Side-chain replacements in an antibody against a Campylobacter AMP-binding enzyme

The target was an AMP-binding enzyme from Campylobacter upsaliensis, possibly a single domain of it: ELGEIEAVLNSHEKIKNSACIFKDDKLIAFYESEEELDLKGFCKQKLPPYMIASSFVRVEKFTLNANGKIDRKILSERA

The starting antibody Fv, its heavy chain (HC) and light chain (LC) each numbered sequentially: VH: EVQLLESGGGLVQPGGSLRLSCAASGFTFSDYAMAWVRQAPGKGLEWVSLLSKSSIIKYYADSVKGRFTISRDNSKNTLFLQMNRLRVEDTAVYFCVRDNEGDGGSFDLWGRGTLVTVSS VL: DIQMTQSPSTLSASVGDRVTMTCRASQTVENYLAWYQQKPGKAPKLLIYQASNLQSGIPSRFSGSGSGTEFTLTISSLQPDDVATYYCQQYDDGFTFGLGTKVEIK

This is the structural model for those sequences.
């Protein structure tokens, strides 16, 4: 499911990468972009309402773990 | 034949616990988000909880948050609702419901319900 | 919380009548609005989703309209089988049902 949301976000021409966290009953979407984007409407056209993040947080660049993948532990701590 | 069948309802005292089960058949259970909706006797419908197909996304109504836990076992085609610290106002028929695929939040398949009575 | 107000609470009409009932949301829910029919002792049945889409297997005399905050369910020609309580439900933010409209035949 989080991968489905990330795939939709990654289809946006201004998003380089994304990662979603579900924590404390809230869905939070982090996105790597050069600018702040208004993504709720974009996501609503492609995802059911209950898969729409409650907040969208821009990052300039994701921190990667030792395996070269987005470090979700750091994102979970930040959320 | 496509169906949902709830079980586990009964009479319980306030403060008690109960675990509801919902057996799904006739469709690919693991492809669907599932939910619980309840109806107090003579009253309307109230959504209780929703669980995504992989169990990563879980939502609860404020009235049950912290007391109820939704879960599923996709290998057994079963949805669960663990109800703790039950209150008289939790008395209701509990329906297992399937999310309407592609729409997200309308419920296109309903079980027949199981009655939970919370009484001193 | 999005509040859903249904009216009327009870609707009495004759077989063959065109009947309408309304559902009002306290804030916009766009088109994320469903209608359900429930007969006594039975589970609800989905009639309409996304405000106006007729669910498979539902008779064409049922139709839904509206968007934003105001929604209508219409039965074009009331049949005896349509005696039931009808609930609207928003699913834009959370999942909120109205209190129902009970339809009776006079």
């Amino acid at each position: 499911e989080l991968g489905e949301i990330e795939a939709v976000l990654n289809s946006h021409e201004k998003i380089k990468n994304s990662a979603c966290i579900f924590k404390d009953d809230k869905l939070i979407a982090f996105y790597e972009s050069e600018e702040e984007l208004d993504l709720k409407g974009f996501c609503k056209q492609k995802l059911p309402p209950y898969m729409i993040a409650s907040s969208f947080v821009r990052v300039e660049k994701f921190t990667l773990n030792a395996n070269g993948k987005i470090d979700r532990k750091i994102l979970s701590e930040r959320a | 034949e496509v169906q949902l069948l709830e079980s586990g309802g009964g009479l319980v005292q306030p403060g008690g616990s109960l675990r509801l089960s919902c057996a799904a058949s006739g469709f690919t259970f693991s492809d669907y988000a599932m939910a619980w909706v309840r109806q107090a006797p003579g009253k309307g419908l109230e959504w209780v909880s929703l669980l995504s197909k992989s169990s990563i996304i879980k939502y609860y109504a404020d009235s049950v948050k912290g007391r109820f836990t939704i879960s599923r076992d996709n290998s057994k085609n079963t949805l669960f609702l663990q109800m703790n610290r039950l209150r008289v106002e939790d008395t209701a028929v509990y329906f297992c419901v399937r999310d309407n695929e592609g729409d997200g939040g309308s419920f296109d398949l309903w079980g027949r319900g199981t009655l939970v009575t919370v009484s001193s | 919380d999005i509040q859903m107000t249904q009216s009327p609470s009870t609707l009495s009409a004759s077989v063959g009548d065109r009947v309408t009932m309304t559902c009002r949301a306290s804030q916009t829910v766009e088109n994320y609005l469903a209608w359900y029919q429930q007969k006594p002792g039975k589970a609800p049945k989905l009639l309409i989703y996304q405000a106006s889409n007729l669910q498979s297997g539902i008779p064409s005399r049922f139709s839904g309209s509206g968007s934003g905050t105001e929604f209508t369910l219409t039965i074009s020609s009331l049949q005896p089988d349509d005696v039931a309580t009808y609930y609207c439900q928003q699913y834009d933010d959370g999942f909120t049902f109205g209190l129902g409209t009970k339809v009776e035949i006079k």

All structures and binding outcomes here were predicted by computer, and none was measured.

Trial 1. HC Ile57→Phe appeared to compromise predicted binding. In CDR-H2, the isoleucine had rested against target Phe22. The phenylalanine reached much further, touching target Glu1, Leu2, Ile5, Phe22, Leu27, Tyr50 and Met51. This largely hydrophobic patch might seem to suit an aromatic ring, but touching more residues need not mean fitting them well, and the rigid ring may have crowded the site. The starting design remained the running best.

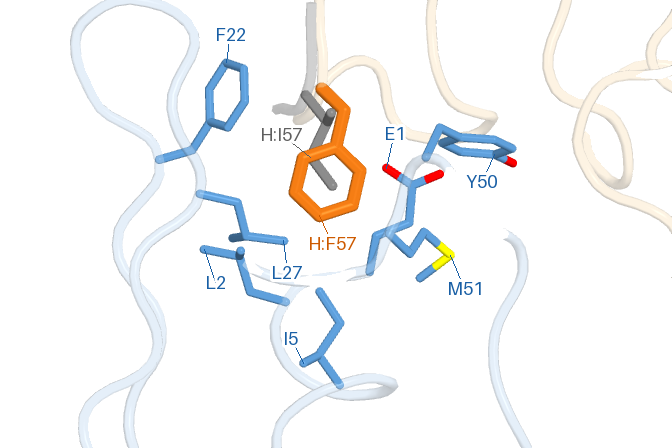
HC Ile57→Phe among target residues including Leu2, Phe22 and Tyr50, with the old side chain in gray, the new one in orange and the target's residues in blue. These views use one predicted model apiece and draw its polar contacts as dashes; only those that persist from model to model count as bonds in the text.

Trial 2. HC Ile56→Arg, Ile57→Arg, Tyr59→Trp and Asp99→Glu together were predicted to bind far more loosely than the running best. The variant could not be placed reliably, so its contacts were unknown. Previously, the isoleucines had touched target Leu2 and Phe22, HC Tyr59 had met target Phe22 and Tyr50, and HC Asp99 had hydrogen-bonded to that same tyrosine. Putting charged arginines against greasy surface was a plausible cause, though no single replacement could be blamed. All four were dropped.

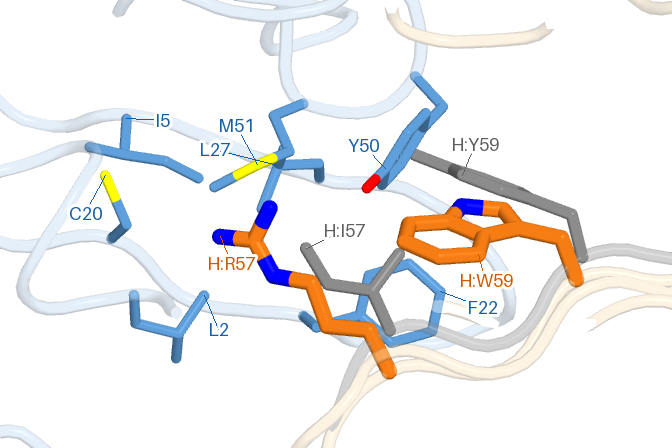
HC Tyr59→Trp and Ile57→Arg, laid onto the earlier design's pose, near target Phe22, Leu27 and Tyr50.

Trial 3. Taken alone, HC Ser54→Asp gave a variant expected to bind more tightly than the running best. This CDR-H2 serine had hydrogen-bonded to target Glu1. The aspartate lay against that residue, bringing two negative charges close together, which would ordinarily be unfavorable. Later models showed it hydrogen-bonding to the backbone of target Glu1, which may have outweighed the repulsion. HC Asp54 was carried forward.

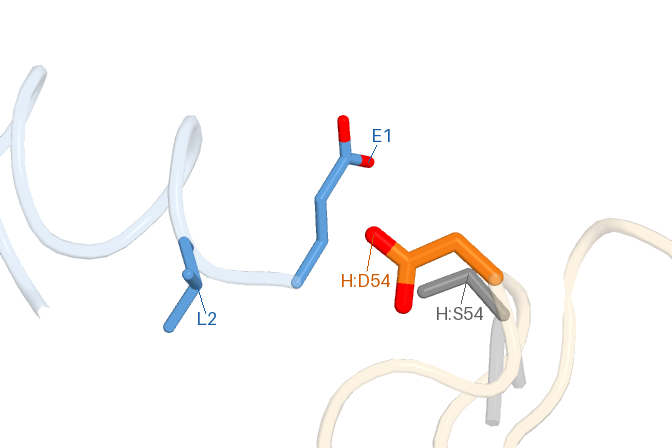
HC Ser54→Asp beside target Glu1 and Leu2.

Trial 4. For HC Ile57→Leu with HC Glu101→Asn, predicted affinity improved. In the running best, the isoleucine had touched target Leu2, Phe22 and Leu27, whereas the leucine touched Glu1 and Phe22. Position 101, in CDR-H3, had no lasting contact with the target before or after. Leucine's different branching may have fitted better, or shedding a negative charge may have helped, but the two effects could not be separated. Both replacements were kept.

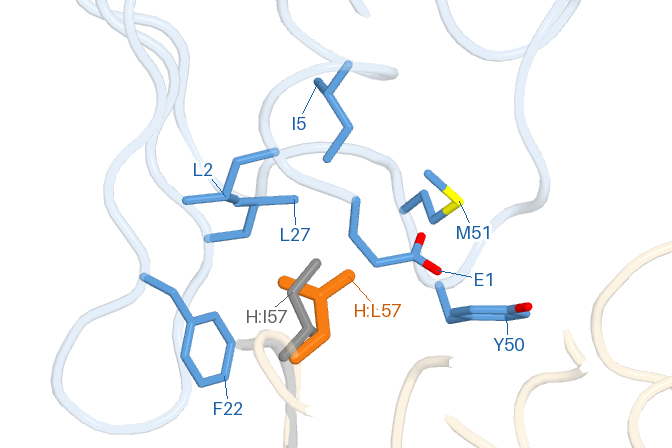
HC Ile57→Leu with target residues including Glu1, Leu2, Phe22 and Leu27.

Trial 5. Next came HC Ser52→Phe, Asp54→Tyr and Tyr59→Glu, with LC Phe95→Trp. Relative to the running best, computed affinity fell sharply, and no dependable binding position emerged. HC Ser52 and Asp54 had sat against target Glu1, while HC Tyr59 and LC Phe95 had both touched target Tyr50. Large rings may have overfilled the space around the glutamate, and a charge at HC 59 would have been a poor substitute for an aromatic face. The individual effects were unresolved, and the set was discarded.

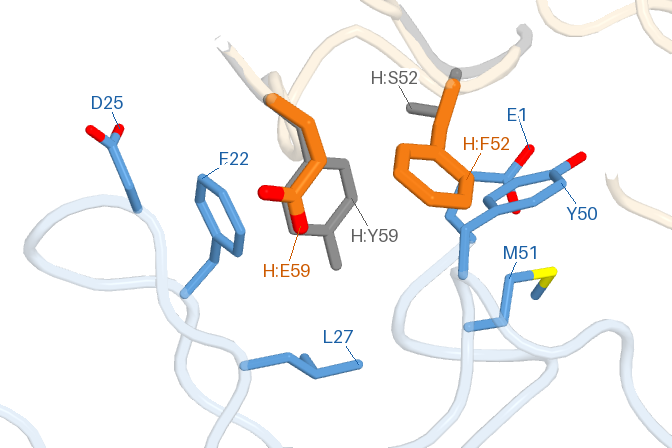
HC Tyr59→Glu and Ser52→Phe, laid onto the earlier design's pose, near target Glu1, Phe22 and Tyr50.

Trial 6. In the modelling, HC Asp103→Leu appeared to weaken binding. The aspartate, in CDR-H3, had only grazed target Pro48, and the leucine settled against target Leu47 instead. Pairing two leucines sounds favorable, so the contacts did not explain the loss. The running best kept its aspartate.

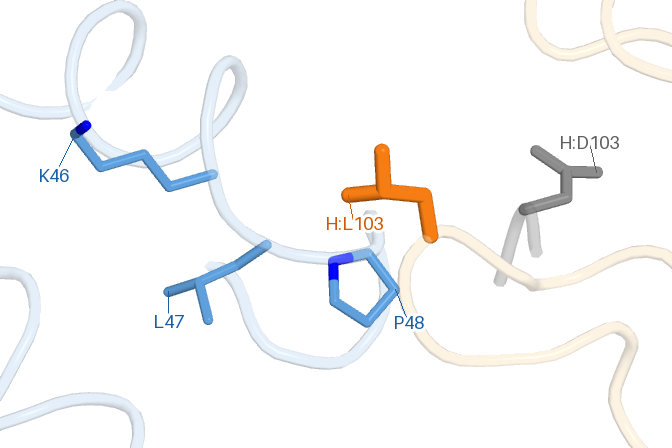
HC Asp103→Leu beside target Lys46, Leu47 and Pro48.

Trial 7. With LC Gly94→Leu, predicted binding was probably tighter than in the running best. Neither residue at this CDR-L3 position made steady contact with the target, but elsewhere HC Leu57 gained a contact with target Met51. Replacing a flexible glycine can restrict a loop's shape, so the benefit may have come indirectly, through how the antibody sat on the target. LC Leu94 joined the running best.

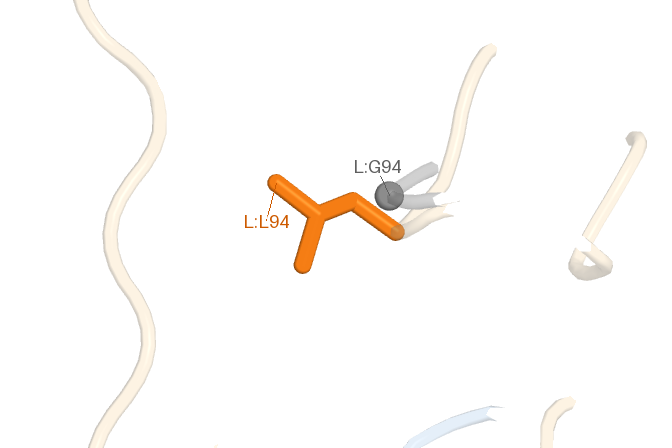
LC Gly94→Leu, with no target residue close enough to be drawn.

Trial 8. On its own, HC Asn100→Thr gave a variant expected to bind much less tightly than the running best. Neither side chain engaged the target consistently. However, HC Ala33 and Asp99 both lost hold of target Tyr50, including the aspartate's hydrogen bond, even as HC Leu57 gained contact with it. The asparagine probably supported a CDR-H3 shape that threonine, branched close to the backbone, could not maintain. HC Asn100 stayed.

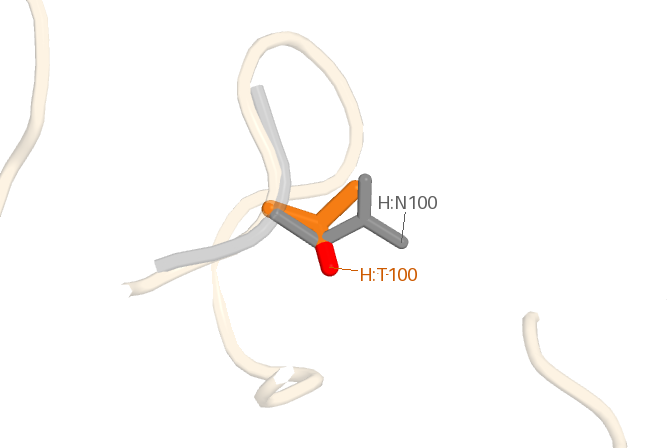
HC Asn100→Thr, with no target residue near enough to show.

Trial 9. For HC Leu50→Ile with HC Asp99→Glu, predicted affinity was severely compromised. Both positions, in CDR-H2 and CDR-H3 respectively, still touched target Tyr50, but the longer glutamate lacked the aspartate's hydrogen bond. LC Phe95 also lost contact with the tyrosine, while HC Leu57 gained it. Even conservative replacements can distort a snug pocket, and either might have done so here. Neither was kept.

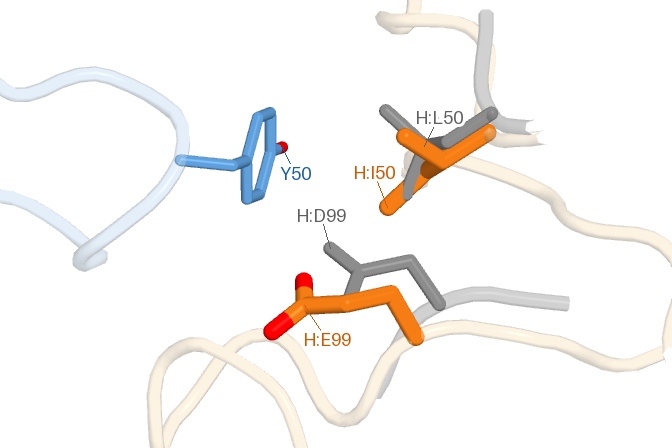
HC Asp99→Glu and Leu50→Ile around target Tyr50.

Trial 10. The next pair was HC Gly104→Lys and LC Glu30→Lys. Modelled affinity dropped far below that of the running best. The CDR-H3 glycine had brushed target Pro48, Pro49 and Tyr50, and its replacement formed a salt bridge with target Glu4 while leaning on Pro48 and Tyr50. In CDR-L1, however, a salt bridge to target Lys44 became a meeting of positive charges, and LC Asp92 lost its own bridge to that lysine. The contacts of HC Ala33 with target Tyr50 and HC Leu57 with target Met51 also vanished. Charge reversal was a likely culprit, though added bulk at HC 104 could have contributed. The pair was set aside.

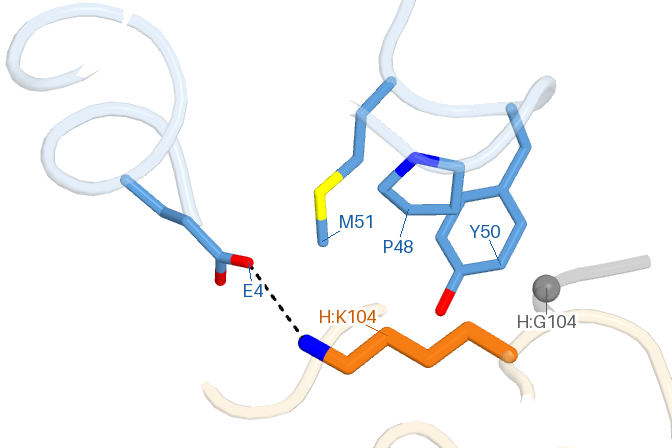
HC Gly104→Lys near target Glu4, Pro48 and Tyr50.

Trial 11. LC Asn31→Ser appeared neutral for predicted binding. Neither small polar residue at this CDR-L1 position had a persistent target contact, consistent with the position contributing little. The running best was unchanged.

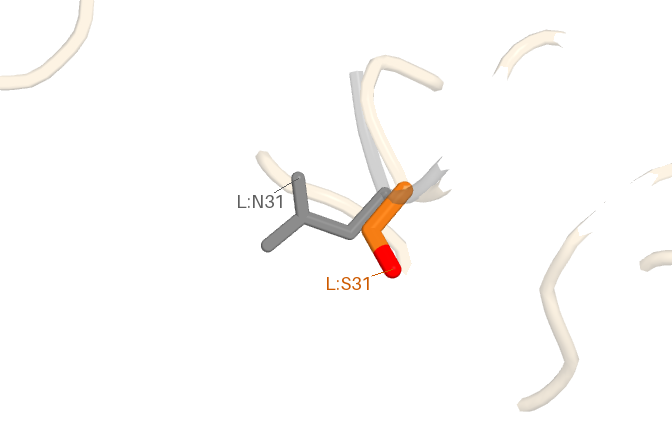
LC Asn31→Ser, with no target residue within drawing range.

Trial 12. HC Asp99→Val, Asp103→Leu and Ser106→Val, with LC Asp92→Leu, were probably indistinguishable from the running best in predicted affinity. HC Val99 only skimmed target Tyr50, but HC Asn101 now hydrogen-bonded to the tyrosine and touched target Pro48. HC Leu57 gained contact with the tyrosine as LC Phe95 lost it. HC Leu103 and Val106 made no steady contacts. In CDR-L3, LC Leu92 gave up the salt bridge to target Lys44 for a glancing touch on Lys44 and Pro49. Gains and losses may have cancelled, and nothing was carried forward.

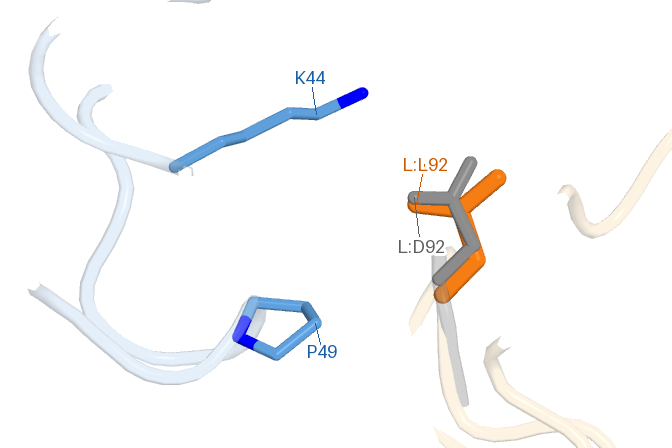
LC Asp92→Leu beside target Lys44 and Pro49.

Trial 13. Taken together, HC Asp99→Val, Gly102→Ser and Asp103→Leu, with LC Gln55→His, gave a variant expected to bind more tightly than the running best. HC Val99 sat against target Tyr50, and HC Asn101 again took over the hydrogen bond and reached target Pro48. Once more, HC Leu57 gained the tyrosine contact and LC Phe95 lost it. HC Ser102, HC Leu103 and LC His55, the last in CDR-L2, had no lasting target contacts. Keeping LC Asp92 may explain the advantage over trial 12, but other replacements differed too. HC Leu103 had been unfavorable alone, so it was either tolerated or useful only in this company. All four were adopted.

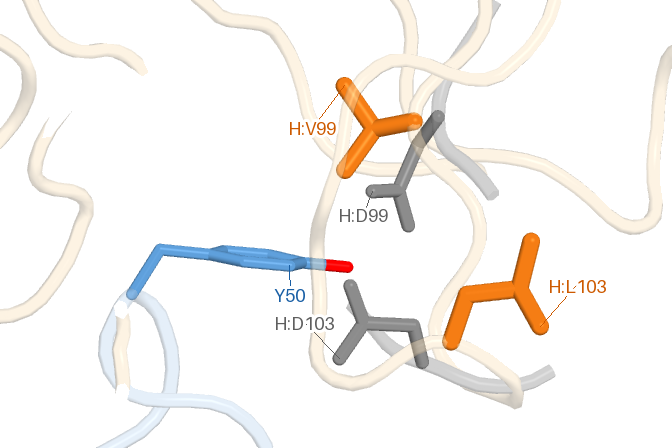
HC Asp99→Val and Asp103→Leu, shown with target Tyr50.

Trial 14. For HC Leu57→Phe, predicted affinity was heavily compromised. The leucine had fitted against target Phe22, Tyr50 and Met51, and the ring additionally reached Glu1, Leu2, Ile5 and Leu27, as in trial 1. Phenylalanine had now fared worse than both isoleucine and leucine, suggesting that this site preferred a smaller, aliphatic side chain. HC Leu57 was retained.

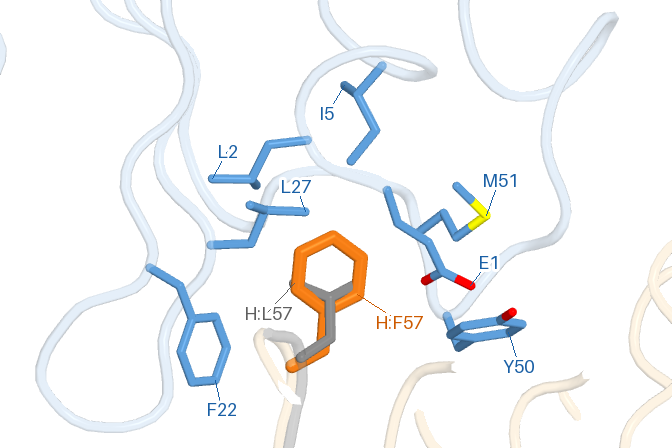
HC Leu57→Phe among target residues including Phe22, Tyr50 and Met51.

Trial 15. Then came HC Tyr59→Lys with HC Asn101→Thr. Relative to the running best, computed affinity was greatly lowered. The CDR-H2 tyrosine had touched target Phe22 and hydrogen-bonded to the backbone of target Tyr50, whereas the lysine merely lay against Tyr50. The threonine preserved contact with target Pro48 and Tyr50 but lost the asparagine's hydrogen bond. A new contact between HC Leu57 and target Leu27 apparently did not compensate. Either lost bond, or the missing ring, could have mattered, and both replacements were rejected.

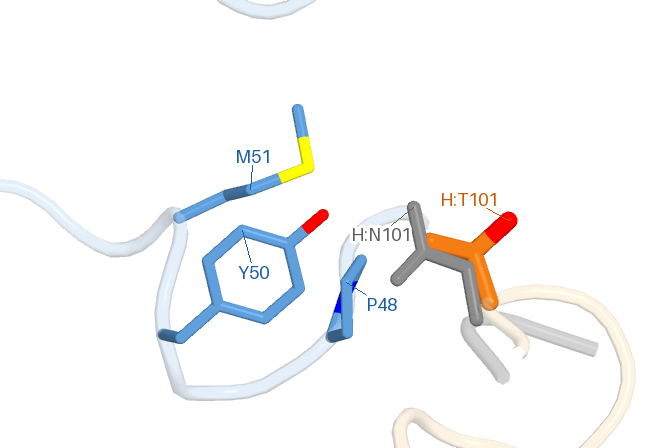
HC Asn101→Thr near target Pro48, Tyr50 and Met51.

Trial 16. According to the predictions, LC Tyr32→Phe made little difference to binding. This CDR-L1 ring still lay against target Lys44 and Pro49, although removing its hydroxyl cost a hydrogen bond to the lysine's backbone. That bond therefore seemed dispensable while the ring remained. The running best kept the tyrosine.

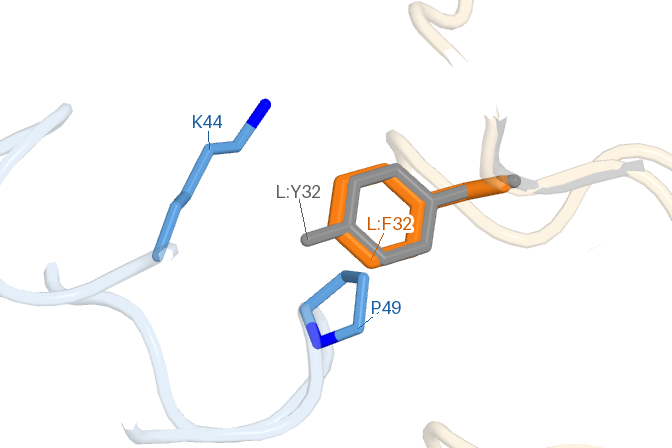
LC Tyr32→Phe against target Lys44 and Pro49.

The best design overall came from trial 13. It carried HC Ser54→Asp, Ile57→Leu, Asp99→Val, Glu101→Asn, Gly102→Ser and Asp103→Leu, plus LC Gln55→His and Gly94→Leu. Its interface was modelled with confidence, and it was predicted to bind far better than the starting design.

The final sequence: VH: EVQLLESGGGLVQPGGSLRLSCAASGFTFSDYAMAWVRQAPGKGLEWVSLLSKDSILKYYADSVKGRFTISRDNSKNTLFLQMNRLRVEDTAVYFCVRVNNSLGGSFDLWGRGTLVTVSS VL: DIQMTQSPSTLSASVGDRVTMTCRASQTVENYLAWYQQKPGKAPKLLIYQASNLHSGIPSRFSGSGSGTEFTLTISSLQPDDVATYYCQQYDDLFTFGLGTKVEIK

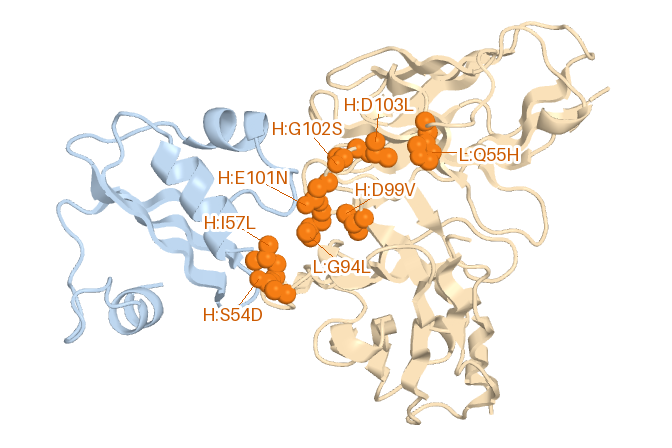
The whole final complex, with the target in pale blue, the binder in pale orange and side chains that differ from the start as orange spheres.

Above all, the predictions favored a close fit around target Tyr50, in a loop. Small or aliphatic side chains at HC Ala33, Leu50, Leu57 and Val99 surrounded it, while HC Tyr59 hydrogen-bonded to its backbone and HC Asn101 supplied another hydrogen bond. Target Phe22 was covered by HC Leu57 and Tyr59, and target Leu2 by HC Ile56. Compact polar residues, HC Ser52 and Asp54, suited target Glu1, and HC Lys53 paired with target Glu4. The light chain met target Lys44 with the acids Glu30 and Asp92, and with a ring at position 32 that could be tyrosine or phenylalanine. Away from direct contact, the models preferred HC Asn100 and LC Leu94.

The predictions argued most directly against phenylalanine at HC 57 and threonine at HC 100. With less certainty, because the replacements came in groups, they also disfavored replacing HC Tyr59, lengthening HC 99 to glutamate, crowding target Glu1 with rings, and placing positive charge against the hydrophobic patch or beside target Lys44.